Interviewer: The target is an antitoxin SocA-like Panacea domain-containing protein from Actinomycetes, possibly just one domain of it: MTVSAHDVAAVLRSRLPGLGTKKLHKLLYYCQGHHLATFNEPLFSETISAWNMGPVVGTLWREEKDGIAPADHAELSEAELNTIGYVLSRYGALTGNDLENLTHSETPWQTADRGRRPNMSARIEREWIRDYFRTAGAADIEDEELLDSAAVADWLKDAAERRDRPSIPDNLEELRARLM

The starting design is a 63-residue minibinder: KLYDRLSPENKPAFLGHMAKLERMQAKVVAAEEAGESDDLVYNLTENFKDYADKVIREFERKL

Modelled complex:
Amino acid sequence: MTVSAHDVAAVLRSRLPGLGTKKLHKLLYYCQGHHLATFNEPLFSETISAWNMGPVVGTLWREEKDGIAPADHAELSEAELNTIGYVLSRYGALTGNDLENLTHSETPWQTADRGRRPNMSARIEREWIRDYFRTAGAADIEDEELLDSAAVADWLKDAAERRDRPSIPDNLEELRARLM
Amino acid sequence: KLYDRLSPENKPAFLGHMAKLERMQAKVVAAEEAGESDDLVYNLTENFKDYADKVIREFERKL
Repeated sequence: MTVSAHDVAAVLRSRLPGLGTKKLHKLLYYCQGHHLATFNEPLFSETISAWNMGPVVGTLWREEKDGIAPADHAELSEAELNTIGYVLSRYGALTGNDLENLTHSETPWQTADRGRRPNMSARIEREWIRDYFRTAGAADIEDEELLDSAAVADWLKDAAERRDRPSIPDNLEELRARLM
Repeated sequence: KLYDRLSPENKPAFLGHMAKLERMQAKVVAAEEAGESDDLVYNLTENFKDYADKVIREFERKL
């Protein structure tokens, strides 16, 4: 059974408490890209779309906005968990805005955006993502492998332990209740 | 609550930021009610959240 983007998001959130929506979707994109590059198989079946702020798993975004819980949960394989771990080690310290900017500079989003009408969704083809991460993404991986893995592990541990900063709510009523 | 902890001289500015956040939320609601695309609604929502985060961080530094 292929896992869903919901299953991957649950793992990402368990590793990064307080993970915001923008960063979540960028990490999902990188998880899919590196999995496709390594295994020639998608990590999840959901389509990734080019939006103004970068790649988004549009169906996941809509379902979460509407409060729709996933029907089933699939356990991730060791290979799938390794993909997530790699993505967290490489990208986990970057902000959602950093990741947005990074994806804007990469050909998969740019190709989809070229034909995109303003404010409309455009599919980022799975093949574009795979091919990008096999070539240009491989060069970036080589640069990132020089990062101190102990420092990255400390970042992930610190993020998991910082549960005292809740994410910013989507609506003013909740925000006002929190602040005032 | 953050507001109650602010010095009196910082409260008016904070309320001004809250008024701006109210206007930003109104844009999100208007876009939703008009049936605008998910991309636009997402964009406006993230702008609201980003601004809120900046206000919170700024005023926490003033405590």

Where do they meet?

Designer: The binder's second helix lies across the target's Trp51, Met53, Val56 and Trp61, with Lys22, Arg62 and Arg116 nearby. Its first helix, its N-terminus and the rest of the second helix meet the target's tail, from Arg165 to Met180. All structures and outcomes here are computed, and none has been confirmed by experiment.

Interviewer: What does the substitution D38N do, near the start of the binder's second helix?

Designer: The modelled interaction gets weaker. Asp38 rests against the target's Trp51 and Trp61 and forms a salt bridge with Arg62. Asparagine keeps the tryptophan contacts but offers Arg62 only a neutral hydrogen bond, and a new hydrogen bond from binder Asp39 to target Asn52 does not compensate. With the shape so similar, the charge probably matters. The starting design remains the running best.

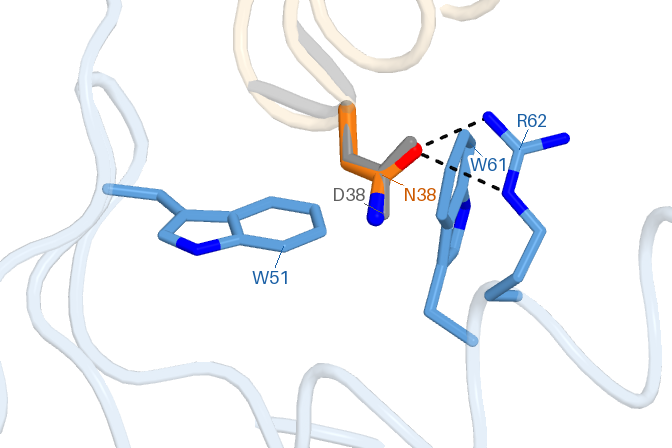
D38N beside the target's Trp51, Trp61 and Arg62, with the old side chain in gray, the new one in orange and target residues in blue. In every panel, a dashed line is a polar contact in that particular model; a bond that most other predictions lack is treated as absent in the text.

Interviewer: And A52S, further along that helix?

Designer: The predicted strength stays about the same. Ala52 only grazes the target's Ile168 and Leu175. Serine settles against Leu175, while binder Lys49 loses its salt bridge to target Asp170. The two effects may offset each other, and alanine stays.

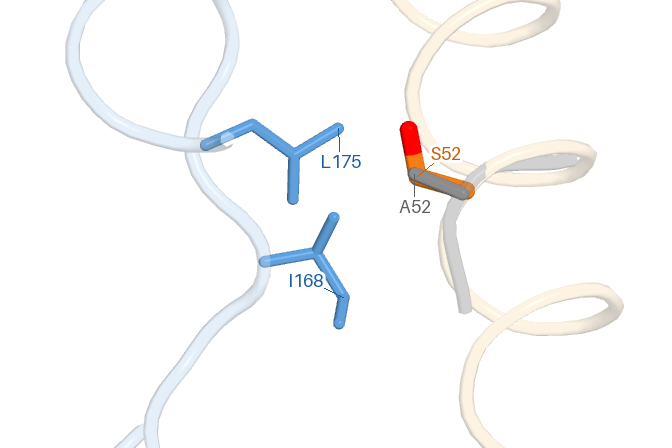
A52S with the target's Ile168 and Leu175.

Interviewer: What about shortening an acid, with E46D?

Designer: That leaves the modelled interaction essentially unchanged. Glu46 lies against the target's Lys22 and Met53. Aspartate still touches Met53 and makes a salt bridge with Lys22. Binder Asn43 gains a hydrogen bond to target Asn52, but binder Lys49 loses one to target Thr21. It looks like an even exchange of polar contacts, and it is not carried forward.

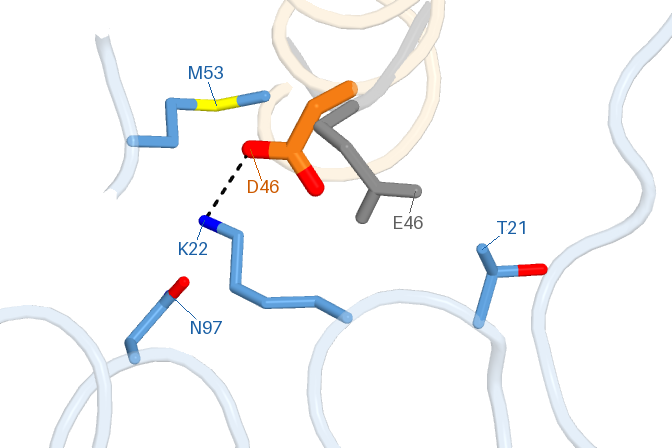
E46D among the target's Thr21, Lys22, Met53 and Asn97.

Interviewer: How does D38W fare?

Designer: The modelled interaction gets far weaker. The mutant cannot be placed on the target with any confidence, so I cannot describe its contacts. Tryptophan gives up the charge that paired with target Arg62, as asparagine did, and its bulk may also be hard to fit beside the target's Trp51 and Trp61. Asp38 stays.

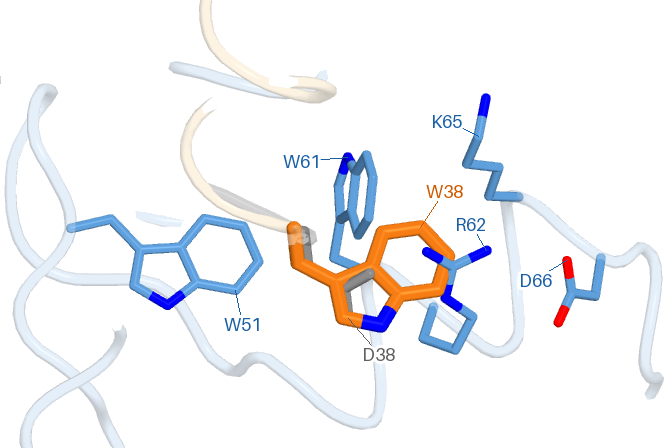
D38W laid onto the earlier design's pose, with the target's Trp51, Trp61, Arg62, Lys65 and Asp66.

Interviewer: Does E60D, near the binder's C-terminus, change anything?

Designer: Hardly, as the predicted interaction holds steady. Glu60 forms a salt bridge with the target's Arg165, which the shorter aspartate scarcely reaches. That pair seems to contribute little, perhaps because water competes well for charges at the edge of an interface. The running best is unchanged.

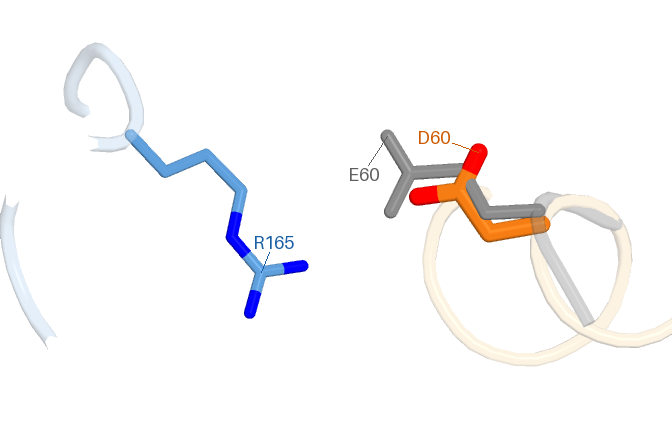
E60D and the target's Arg165.

Interviewer: What happens at the other end, with Y3T?

Designer: There is no real shift in modelled strength. Tyr3 makes a backbone-to-backbone hydrogen bond with the target's Leu179 and leans on Met180. Threonine keeps both and adds a hydrogen bond to the Leu179 backbone. Meanwhile, binder Phe14 comes away from target Met180, and binder Met18 from target Arg176. The ring appears dispensable, but the substitution brings no net gain and is dropped.

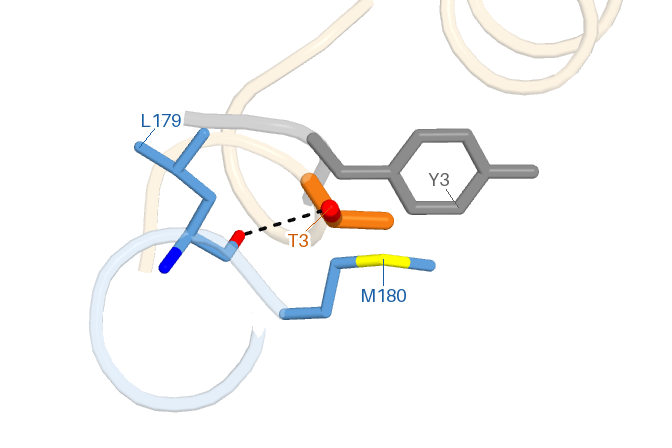
Y3T next to the target's Leu179 and Met180.

Interviewer: And E22V, in the binder's first helix?

Designer: Here the modelled interaction weakens. Glutamate and valine both touch the target's Leu172, so the contacts do not explain it. Valine is less comfortable in a helix, and it removes a negative charge near target Arg176, but either reason is conjecture. Glu22 is retained.

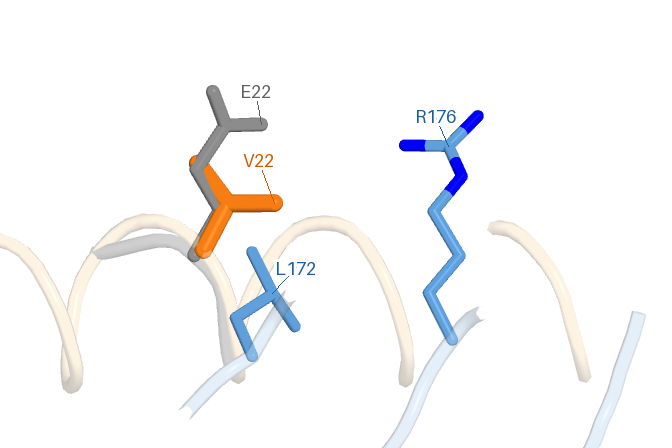
E22V with the target's Leu172 and Arg176.

Interviewer: What if a charge is reversed, as in E60R?

Designer: The predicted interaction is much as before. The salt bridge to target Arg165 goes, and the new arginine makes only glancing contact with it. Elsewhere, binder Asp39 picks up a hydrogen bond to target Asn52. Since both shortening and charge reversal are tolerated, position 60 probably carries little of the interface. The starting design is still the running best.

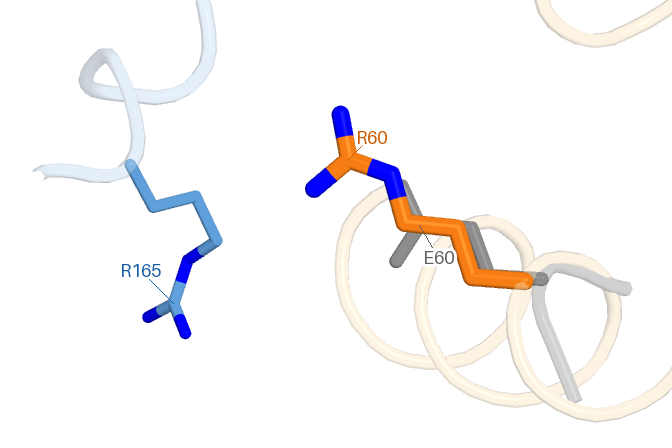
E60R and the target's Arg165.

Interviewer: What does removing a hydroxyl do, in Y42F?

Designer: It makes the modelled interaction stronger. Tyr42 sits against the target's Trp51, Met53, Val56 and Trp61, and phenylalanine keeps all those contacts. A hydroxyl is costly to bury without a hydrogen-bond partner, so a plain ring likely suits this greasy patch better. Binder Asp50 also gains a salt bridge with target Lys22, which may contribute. This mutant becomes the running best.

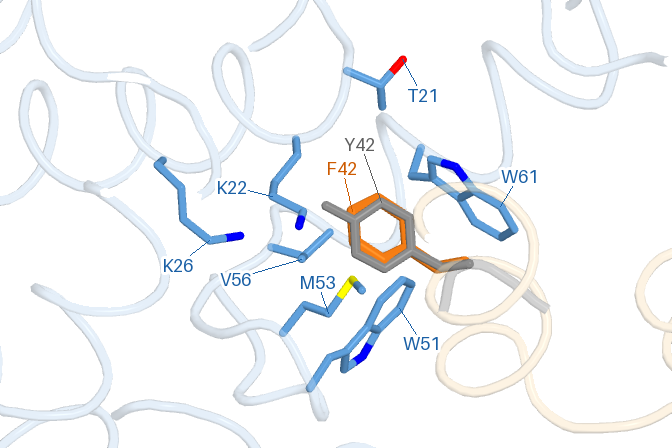
Y42F among the target's Thr21, Lys22, Lys26, Trp51, Met53, Val56 and Trp61.

Interviewer: With Phe42 in place, how does the neighbouring substitution N43T do?

Designer: It comes out level with the running best in predicted strength. Asn43 touches the target's Met53, whereas threonine hydrogen-bonds to the target's Asn52 instead. Binder Asp39 also gains a hydrogen bond to Asn52, and binder Phe42 reaches target Lys22. These extra contacts add up to no clear benefit, so Asn43 stays.

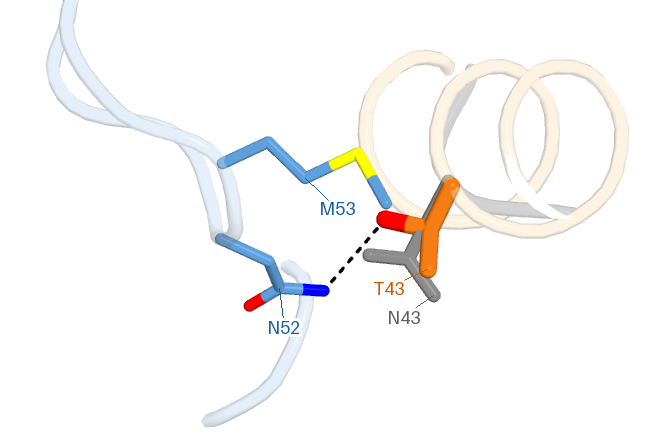
N43T beside the target's Asn52 and Met53.

Interviewer: And a large aromatic side chain, with E46W?

Designer: A weaker modelled interaction results. Tryptophan keeps the glutamate's contacts with the target's Lys22 and Met53 and extends to Asn97, while the binder's Phe42 and Arg57 gain contact with target Thr21 and Arg165 respectively. However, binder Asp50 loses its salt bridge to target Lys22, and binder Lys49 its hydrogen bond to target Thr21. Aspartate was tolerated here despite losing that same hydrogen bond, so I infer that the area around Lys22 prefers an acid to a bulky ring. Glu46 is kept.

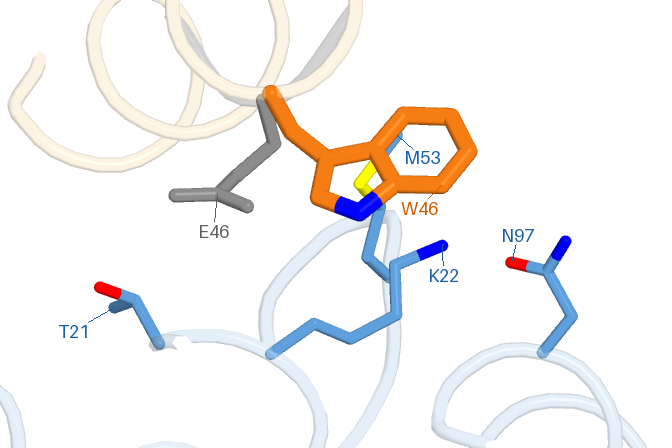
E46W with the target's Thr21, Lys22, Met53 and Asn97.

Interviewer: What about removing a hydroxyl at the N-terminus, with Y3F?

Designer: The modelled interaction neither strengthens nor weakens appreciably. Phenylalanine preserves the backbone hydrogen bond to target Leu179 and the contact with Met180. Taken with the threonine mutant, this suggests that position 3 works mainly through its backbone. The running best keeps Tyr3.

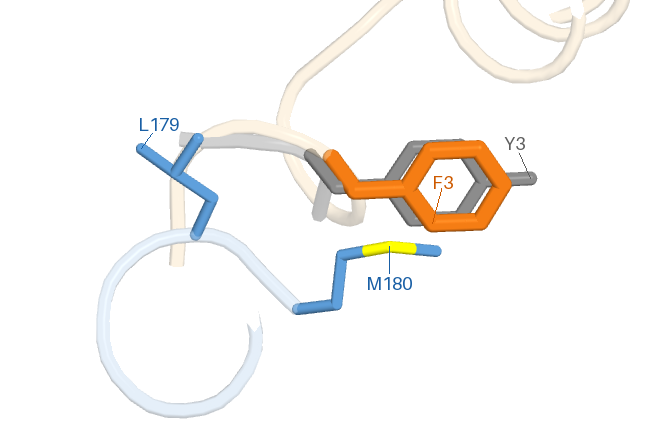
Y3F against the target's Leu179 and Met180.

Interviewer: How does M18E turn out, in the first helix?

Designer: The modelled interaction loses strength. Met18 rests on the target's Arg176 and Met180. Glutamate touches both and adds a salt bridge to Arg176, but the surroundings rearrange. Binder Leu2 shifts its backbone hydrogen bond from target Leu179 to Arg178, and binder Lys1 loses contact with Leu179. Binder Glu22 moves from target Leu172 to Arg176, and binder Leu15 meets target Met180. A charge in this partly nonpolar spot may unsettle the target's tail by more than a salt bridge repays. Met18 stays.

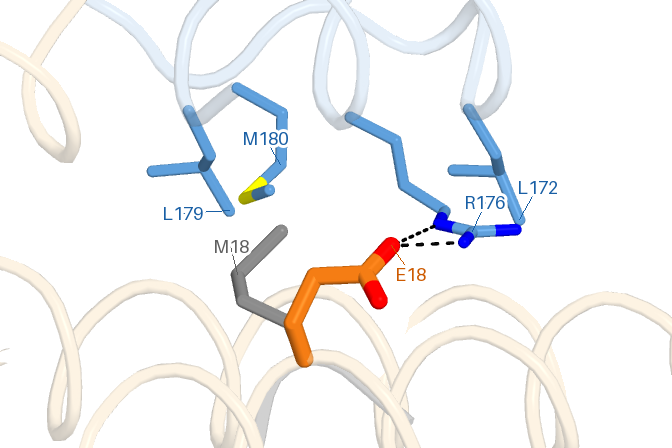
M18E among the target's Leu172, Arg176, Leu179 and Met180.

Interviewer: And Q25W, further along the same helix?

Designer: With that substitution, the modelled interaction grows stronger. Gln25 touches the target's Asn171 and Leu172 and hydrogen-bonds to the Leu172 backbone. Tryptophan gives up that bond but spreads across Asp170, Asn171 and Leu172, and its broad face plausibly covers this stretch better. The binder's Thr45 and Phe48 lose contact with target Asp170, and its Met18 with target Arg176. Binder Glu32 gains a salt bridge to target Arg62, and binder Phe42 touches target Lys22, so the benefit may not all be local. The running best now carries both Y42F and Q25W.

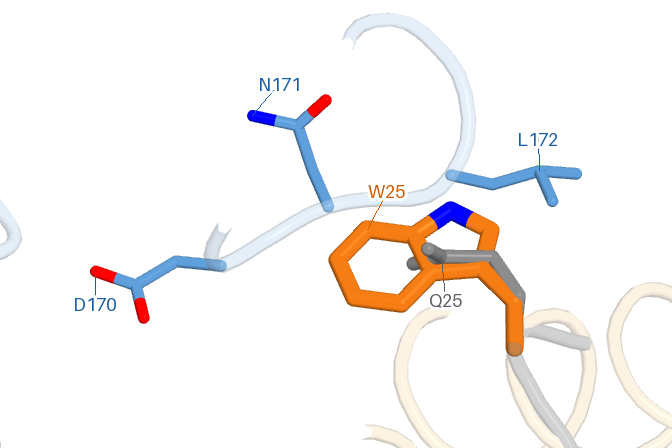
Q25W with the target's Asp170, Asn171 and Leu172.

Interviewer: What does F48M do on that background?

Designer: It weakens the modelled interaction. Phe48 lies against the target's Asn171, Leu172 and Leu175, while methionine reaches only Asn171. Binder Trp25 also loses target Asp170, binder Ala52 loses target Leu175, and the salt bridge from binder Glu32 to target Arg62 breaks. Binder Met18 and Thr45 regain their contacts with the tail, but that is not enough. The rigid ring seems to fill the space beside the leucines better than a flexible chain, so Phe48 remains.

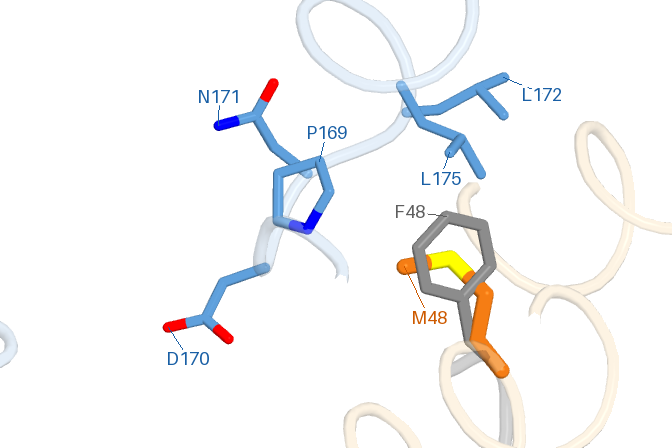
F48M among the target's Pro169, Asp170, Asn171, Leu172 and Leu175.

Interviewer: Which design is best overall?

Designer: The one combining Q25W and Y42F. Its modelled interaction is far stronger than the starting design's, and its interface is predicted with confidence. Its sequence is: KLYDRLSPENKPAFLGHMAKLERMWAKVVAAEEAGESDDLVFNLTENFKDYADKVIREFERKL

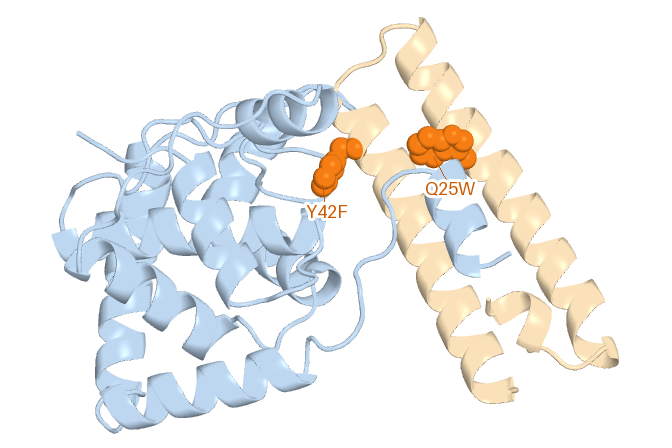
The whole final complex, with the target in pale blue, the binder in pale orange and the side chains that differ from the start as orange spheres.

Interviewer: So what does this target want from a binder?

Designer: The predictions favor aromatic side chains on two patches. One takes phenylalanine at binder position 42, against the target's Trp51, Met53, Val56 and Trp61. The other, on the target's tail, takes tryptophan at 25 across Asp170 to Leu172 and phenylalanine at 48 against Leu172 and Leu175.

Around those, they favor aspartate at binder position 38 facing target Arg62, an acid at 46 near target Lys22, glutamate over valine at 22, and methionine over glutamate at 18. The binder's N-terminal backbone pairs with target Leu179, and positions 3, 43, 52 and 60 tolerate the substitutions tried.

They argue against removing the charge at 38, putting tryptophan at 38 or 46, or giving up the ring at 48. An added salt bridge or hydrogen bond is no guarantee of a predicted gain, particularly when nearby contacts are lost along the way.